How can a small protein grip a site where strand backbone, greasy side chains and charged groups lie side by side? Nonpolar surfaces must fit together, and polar groups that lose water need new partners. The target posing this problem is prefoldin subunit 2 from Naegleria. All structures and binding effects here are model predictions, and experiments might show something different.

Target sequence: MSEQEFSNEQQIVEHFSKLQQEYNTIAGTVAKLELEIRDHSSVLTALKELDGDRKCYRLIGGVLAERTVKEVVPVVESNMENLESTVKKLHQDLDDKEMELSAFKTKYKIRFKNETINTEDRSSSSKPRGSSGVLA

Starting 67-residue minibinder: QLFKKFSKSGFVVNIDGIKSEEELIKLIKEIAKEIIKERGPDIDIIFIVDKNDRLFAYIFPSANLNQ

Here is the predicted structure of the unmutated complex.
């Protein structure tokens, strides 16, 4: 989103944790969808072992309709394709988030080094002044 | 006994005691009613009997309306 400047360690740690949490959330979603894709693949394997004229039933829009296996296979295939497309997009989001995490880590090291040189003996030393600071 | 879940999208029910298509359809309607109560009416469910006399129910969001 907008690039944000972080000037203290607490803000840096909090933002990094937020980015990691976002990554983990996307990764968890990918794992769930990959399990659903495996379930669809298992269903397709089982359906393809059945006679295409075998009767099955589909509930859609609250209406139960009699179907055959050969009529239902394209439905399962289409749902599986949609899941695969979603997973592909989420993998791109994971790649983007990894890049964001790496960039933040590099920026933090660069800013932290610069701050250490320029400002902080203070933070290391200051104990507390922070209090200050102003509080001072 | 009633049914086992194997994922969020589906579950399986043993139907060894079902002796007619009429009994199977009644069971399917009961299962669909319970799923709709839990998840709402905007779902697509596919019911299939496999080679081992198990009734599979696969539950999809209705985003697949064109099928």
């Amino acid at each position: 989103m907008s690039e944000q400047e972080f000037s203290n360690e607490q803000q840096i740690v909090e933002h990094f944790s937020k980015l990691q949490q976002e990554y983990n959330t996307i990764a968890g979603t990918v794992a769930k969808l990959e399990l659903e894709i495996r379930d669809h693949s298992s269903v397709l394997t089982a359906l393809k072992e059945l006679d295409g004229d075998r009767k099955c039933y589909r509930l859609i829009g609250g209406v139960l309709a009699e179907r055959t296996v050969k009529e239902v296979v394209p439905v399962v295939e289409s749902n599986m394709e949609n899941l695969e497309s979603t997973v592909k997009k989420l993998h791109q989001d994971l790649d983007d988030k990894e890049m964001e995490l790496s960039a933040f880590k590099t920026k933090y090291k660069i800013r932290f080094k610069n701050e250490t040189i320029n400002t902080e003996d203070r933070s290391s030393s200051s104990k507390p002044r922070g209090s200050s600071g102003v509080l001072a | 006994q009633l049914f086992k879940k194997f994922s969020k999208s589906g579950f399986v029910v043993n139907i060894d005691g079902i002796k007619s298509e009429e009994e199977l359809i009644k069971l399917i309607k009961e299962i669909a009613k319970e799923i709709i109560k839990e998840r709402g009416p905007d779902i697509d469910i596919i019911f299939i009997v496999d080679k081992n006399d198990r009734l599979f129910a696969y539950i999809f969001p209705s985003a697949n309306l064109n099928q």

Each mutant edits the current lead, the best binder so far, and is compared with it.

What follows from p.Ser9Asn + p.Ile46Phe, in a loop and the second strand?

Result: The calculation finds little difference, and the starting design stays. Ile46 rests against target Arg58, Val72 and Val75, while the larger Phe46 trades Val75 for target Val43, Leu47 and Val76. Either residue at position 9 only grazes target Glu36. Broader contact brings no evident gain.

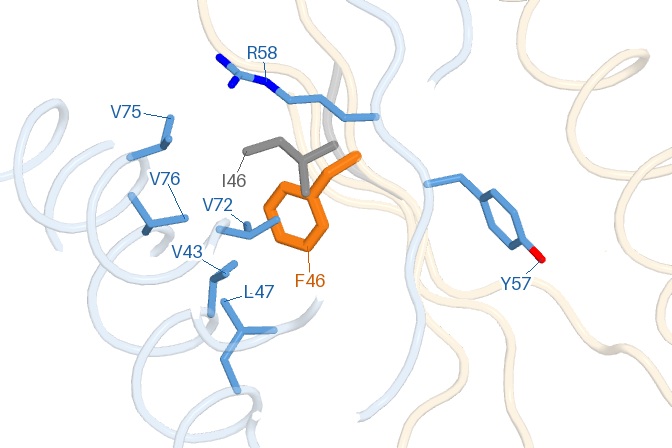
The p.Ile46Phe edit, old side chain gray and new orange, with target residues including Val43, Leu47 and Val72 in blue. Here and below, any dashes link polar atoms that lie close in one sampled model; some don't hold up in repeat predictions, and the text doesn't count them.

How does p.Asp44Glu + p.Asn64Ser fare, lengthening a strand acid and shortening a loop residue?

Result: It is about level by the score and is not kept. Glu44 retains Asp44's salt bridge to target Arg58 and shifts its packing to target Ile60. Ser64 loses Asn64's hydrogen bond to target Asn82. The edits may offset each other, or both may matter little.

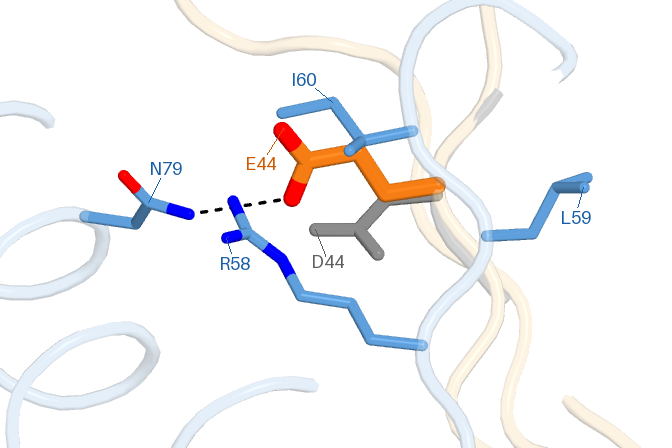
The p.Asp44Glu edit near target Arg58, Ile60 and Asn79, with the old binder laid onto the new pose.

What about p.Phe6Leu + p.Ile45Tyr + p.Ile46Val, in a loop and the second strand?

Result: This mutant is computed to be unfavorable. In the current lead, Ile45 meets target Leu59 through both packing and a backbone hydrogen bond, Ile46 covers target valines, and Phe6 skims target Asp39. The mutant cannot be placed reliably, so crowding by tyrosine or lost packing from valine remains conjecture.

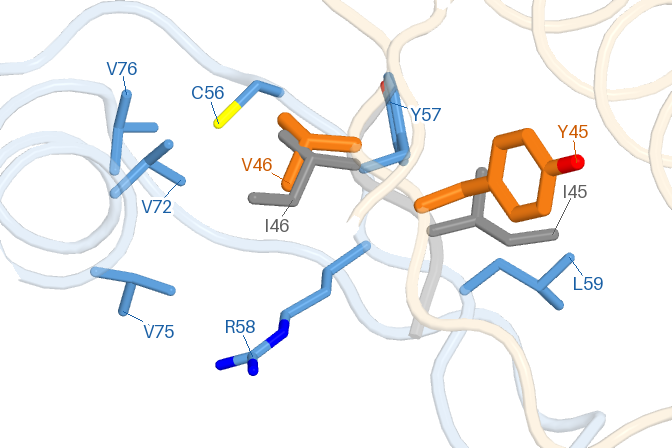
The p.Ile45Tyr + p.Ile46Val edits near target Arg58, Leu59 and Val72.

Where does p.Ser9Lys + p.Lys51Asp + p.Phe60Leu, in two loops and the third strand, take the design?

Result: The mutant is favored by the calculation and becomes the current lead. Lys51 brushes the similarly charged target Arg54, whereas Asp51 forms a salt bridge with it. Leu60 exchanges phenylalanine's contacts with target His40 and Asn79 for the nonpolar Val76, and position 9 moves its glancing contact from target Glu36 to Asp39 and Ser42. Both charge matching and hydrophobic packing could contribute, but neither is isolated.

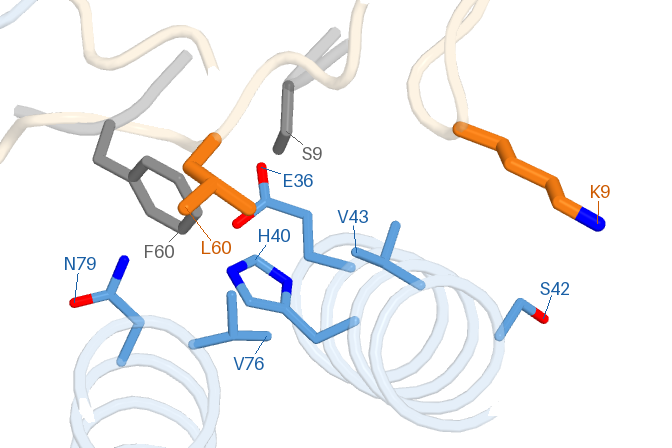
The p.Ser9Lys + p.Phe60Leu edits with target Glu36, His40, Ser42, Val76 and Asn79.

What happens with p.Ile45Glu + p.Asp50Phe + p.Gln67Arg, in the second strand and the tail?

Result: A far weaker binder is expected. Asp50 and Gln67 start with only faint contacts to target Arg54 and Asn82, respectively, while Ile45 lies against target Leu59. No dependable pose emerges, but a carboxylate beside that leucine would plausibly be costly to bury.

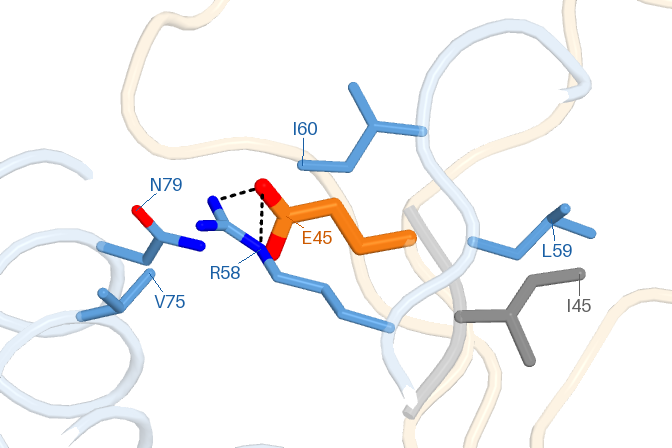
The p.Ile45Glu edit beside target Arg58, Leu59 and Ile60.

How is p.Ala32Leu + p.Asn66Gly, in the helix and the tail, received?

Result: It is inferior by the score. Leu32 touches target Leu59 as alanine does, and position 66 has no steady partner either way. Binder Leu24 and Ile43 even gain packing on target Tyr57 and Leu59, respectively, so the contacts do not explain the decline.

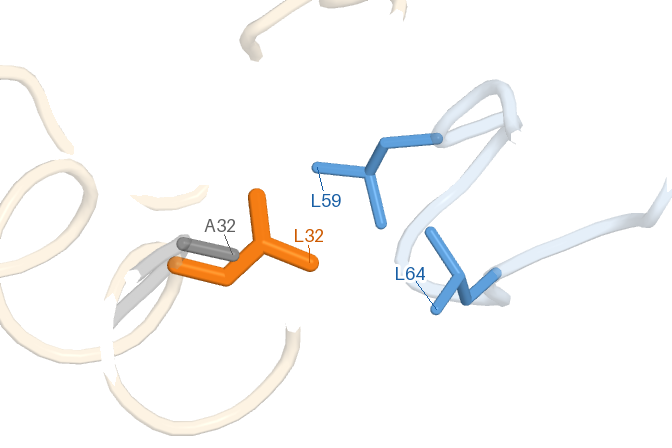
The p.Ala32Leu edit with target Leu59 and Leu64.

What does p.Phe47Val + p.Tyr58Asn + p.Leu65Met do, replacing two strand aromatics and a loop residue?

Result: The mutant is strongly disfavored by the calculation. Binder Phe47 pairs its backbone with target Tyr57 and packs against Tyr57 and Leu64, binder Tyr58 covers target Val43, and binder Leu65 has no lasting contact. The new pose is uncertain, though losing both rings probably removes useful nonpolar surface.

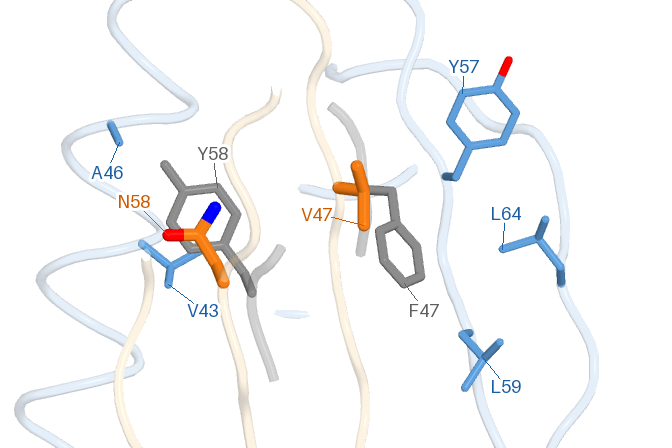
The p.Phe47Val + p.Tyr58Asn edits among target Val43, Tyr57 and Leu64.

And if p.Asp44Trp + p.Ile48His + p.Asp51Tyr adds rings along the second strand and the following loop?

Result: This is computed to be highly unfavorable. Trp44 lies on target Arg58, Val75 and Val76, and Tyr51 on target Arg54, but the salt bridges to both arginines vanish. Of Ile48's target partners, Leu47, Leu50 and Cys56, the more polar His48 keeps only Leu50. The added packing apparently cannot repay these losses.

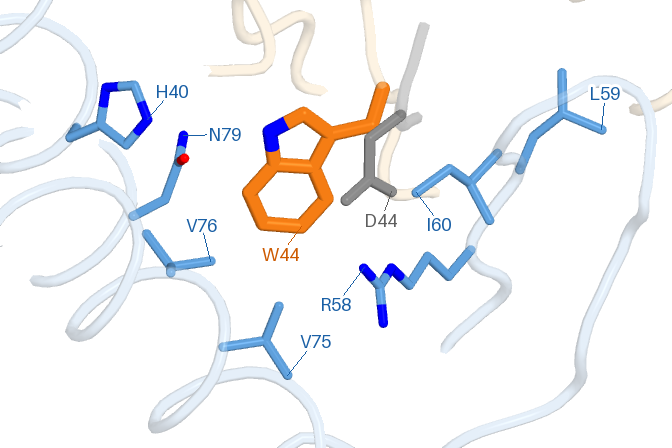
The p.Asp44Trp edit near target Arg58, Val75 and Val76.

What comes of p.Lys8Arg + p.Leu24Asn + p.Ile36Leu, in a loop and the helix?

Result: Predicted binding is essentially unchanged, and the current lead stays. Leu36 preserves isoleucine's contact with target Leu59 and adds Gly62. Arg8 just reaches target Asp39, while Asn24 loses a marginal contact with target Tyr57. Binder Glu21 sheds both a hydrogen bond to target Tyr57 and a close approach to the like-charged Glu66, changes that may cancel.

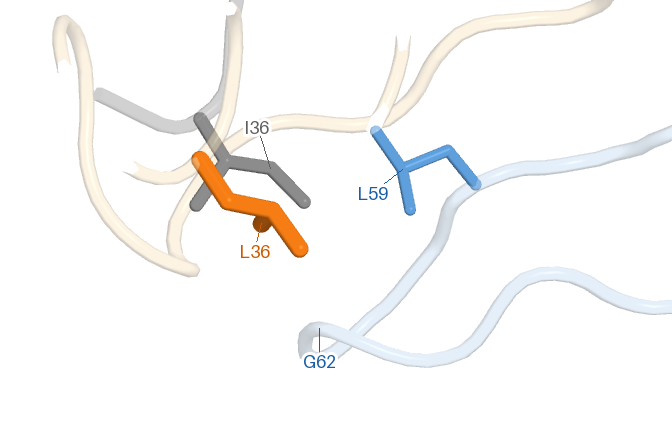
The p.Ile36Leu edit by target Leu59 and Gly62, with the old binder laid onto the new pose.

What is the effect of trimming the helix and second strand with p.Ile35Val + p.Asp44Ala + p.Ile48Val?

Result: The mutant is expected to be a weaker binder. Ala44 touches target Ile60 but cannot form the salt bridge to Arg58. Val48 holds target Leu47 and Cys56 while releasing Leu50, and position 35 stays off the interface. Lost charge pairing is a reasonable suspect, though it is not tested alone.

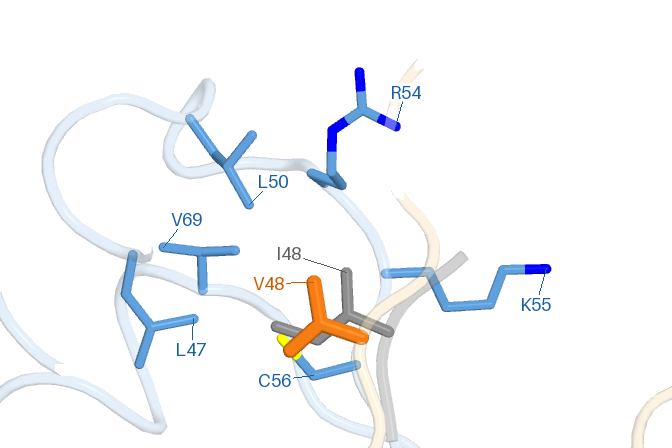
The p.Ile48Val edit with target Leu47, Leu50 and Cys56.

How about p.Ile25Val + p.Ile45Ser + p.Phe47Trp, again in the helix and second strand?

Result: By the score, it is far inferior. The original side chains together cover target Tyr57, Leu59 and Leu64, and their replacements yield no trustworthy pose. Serine offers little nonpolar surface and tryptophan needs extra room, so the fit to this patch may suffer.

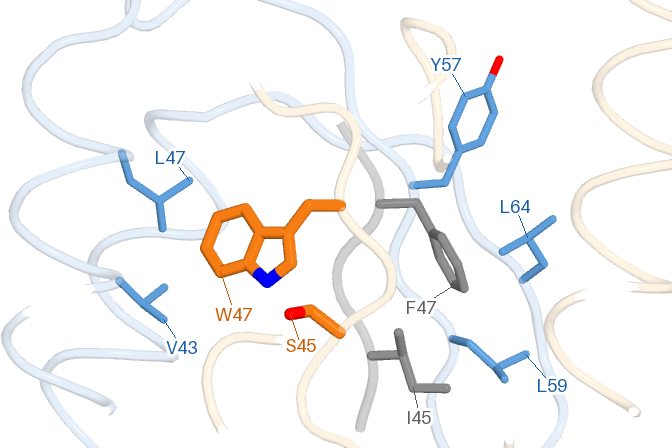
The p.Ile45Ser + p.Phe47Trp edits near target Tyr57, Leu59 and Leu64, with the mutant laid onto the earlier pose.

What should we expect of p.Glu21Met + p.Ala32Met + p.Val49Asp, two helix edits and one strand edit?

Result: The combination is heavily disfavored by the calculation. In the current lead, Glu21 makes a salt bridge to target Lys55 and a hydrogen bond to Tyr57, Ala32 meets target Leu59, and Val49 has a backbone hydrogen bond with target Arg54. Methionine cannot supply that salt bridge and may crowd position 32, but without a reliable pose the cause stays open.

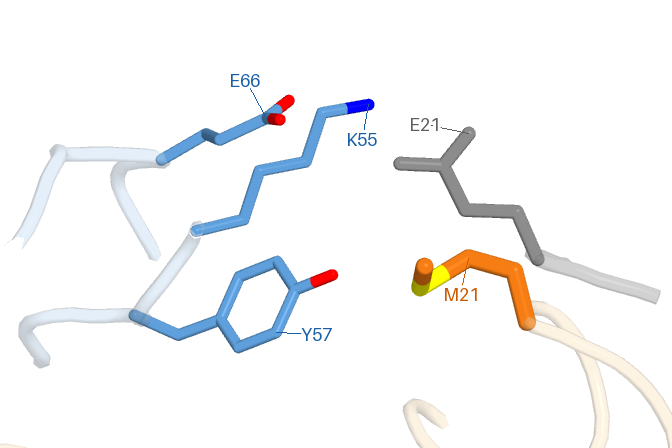
The p.Glu21Met edit with target Lys55, Tyr57 and Glu66.

How does p.Ile28Met + p.Val49Pro + p.Pro61Arg, spread over the helix and two strands, turn out?

Result: It is computed to be favorable, and all three edits carry forward. Met28 keeps isoleucine's packing on target Tyr57 and Leu64. Pro49 retains the backbone hydrogen bond to target Arg54 and adds contact with Tyr57. Where Pro61 rests on target Glu36 and His40, Arg61 packs against Glu36 and gains a backbone hydrogen bond to it. Together, the gains seem to outweigh losing binder Asp51's salt bridge and binder Phe47's packing on target Tyr57.

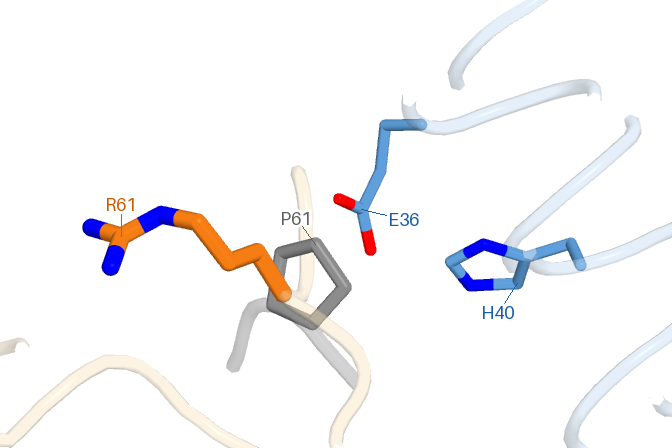
The p.Pro61Arg edit beside target Glu36 and His40.

What follows from p.Leu2Arg + p.Leu24Ala + p.Ile46Met, in a loop, the helix and the second strand?

Result: We get what is expected to be a much weaker binder. Met46 extends beyond isoleucine's partner, target Val72, to Arg58 and Val76, while binder Asp44 and Leu60 lose their packing on those residues. Ala24 gives up a light touch on target Tyr57, and position 2 has no steady contact. Since the earlier Phe46 mutant reaches the same residues without penalty, these contacts do not clearly explain the drop.

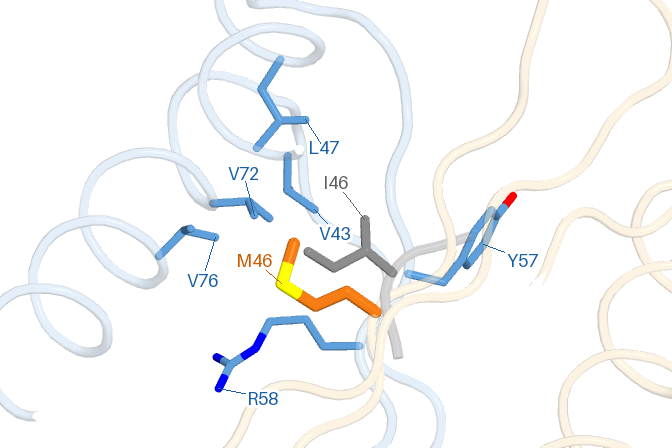
The p.Ile46Met edit among target Arg58, Val72 and Val76.

Where does p.Glu21Tyr + p.Phe47Asp + p.Leu60Lys, redistributing charge over the helix and strands, leave us?

Result: The outcome is computed to be very unfavorable. Tyrosine cannot reproduce Glu21's salt bridge to target Lys55. Charges also replace Phe47, which covers target Leu64, and Leu60, which meets target Asp39, His40, Val43 and Val76. Burying those charges is probably costly, although the mutant's placement is unresolved.

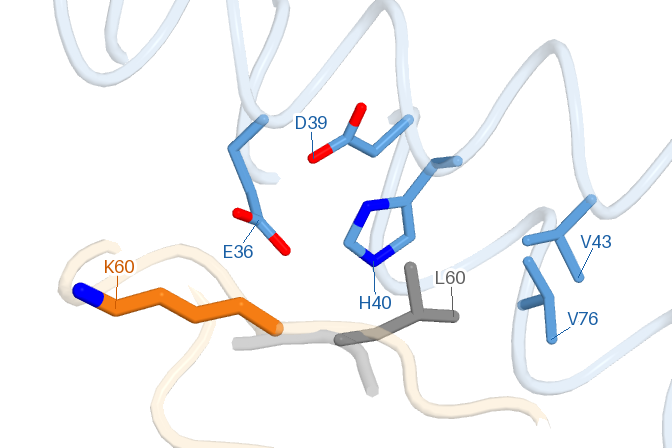
The p.Leu60Lys edit near target Asp39, His40, Val43 and Val76, with the mutant laid onto the earlier pose.

What happens when p.Asp44Glu + p.Ile48Val combines two familiar strand edits?

Result: This mutant is superior by the score and becomes the current lead. Glu44 keeps aspartate's packing and salt bridge with target Arg58, and its longer reach adds packing on Ile60 and a hydrogen bond to Asn79. Val48 retains target Arg54 and Cys56 but leaves Leu50. The new glutamate contacts may help, yet each edit has appeared before in a mutant without a gain, so context probably matters.

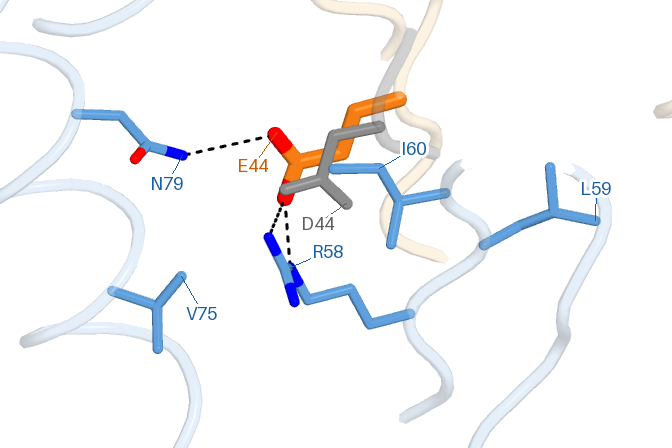
The p.Asp44Glu edit with target Arg58, Ile60 and Asn79.

How does p.Arg39His + p.Asp50Leu + p.Asp53Gly, in the helix and two strands, compare?

Result: It is sharply disfavored by the calculation. Leu50 packs against target Arg54, which Asp50 only skims, and binder Asp51 regains its salt bridge there. Binder positions 39 and 53 have no steady contact before or after. These contacts leave the loss unexplained, though glycine might loosen the binder's own fold.

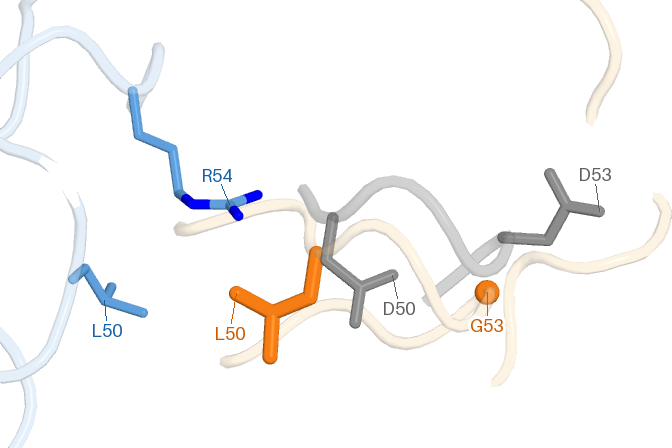
The p.Asp50Leu + p.Asp53Gly edits near target Leu50 and Arg54.

The overall best design carries p.Ser9Lys + p.Ile28Met + p.Asp44Glu + p.Ile48Val + p.Val49Pro + p.Lys51Asp + p.Phe60Leu + p.Pro61Arg. It is far superior to the start by the score, and its interface is modelled with confidence.

Final sequence: QLFKKFSKKGFVVNIDGIKSEEELIKLMKEIAKEIIKERGPDIEIIFVPDDNDRLFAYILRSANLNQ

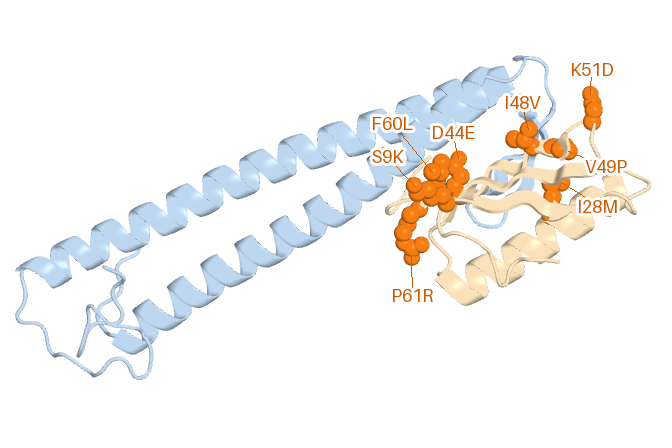
The final complex, with the target pale blue, the binder pale orange and side chains that differ from the start as orange spheres.

What, then, does this target want? The predictions favor a binder strand whose positions 45, 47 and 49 make backbone hydrogen bonds with target Leu59, Tyr57 and Arg54, respectively. Nonpolar Ile45, Phe47 and Pro49, helped by binder helix residues Ile25, Met28 and a small Ala32, cover the target's Tyr57, Leu59 and Leu64 patch. Binder Ile46, Tyr58 and Leu60 supply hydrophobic packing on the target helices, with an aliphatic residue at 48 against target Cys56.

Around this core, the predictions favor acids at binder positions 21 and 44, facing target Lys55 and Arg58, and a backbone hydrogen bond from position 61 to target Glu36. They disfavor mutants that remove those acids, put polar or charged groups at 45 or 47, or enlarge 32. Because every mutant combines edits, each preference for a single position remains an inference.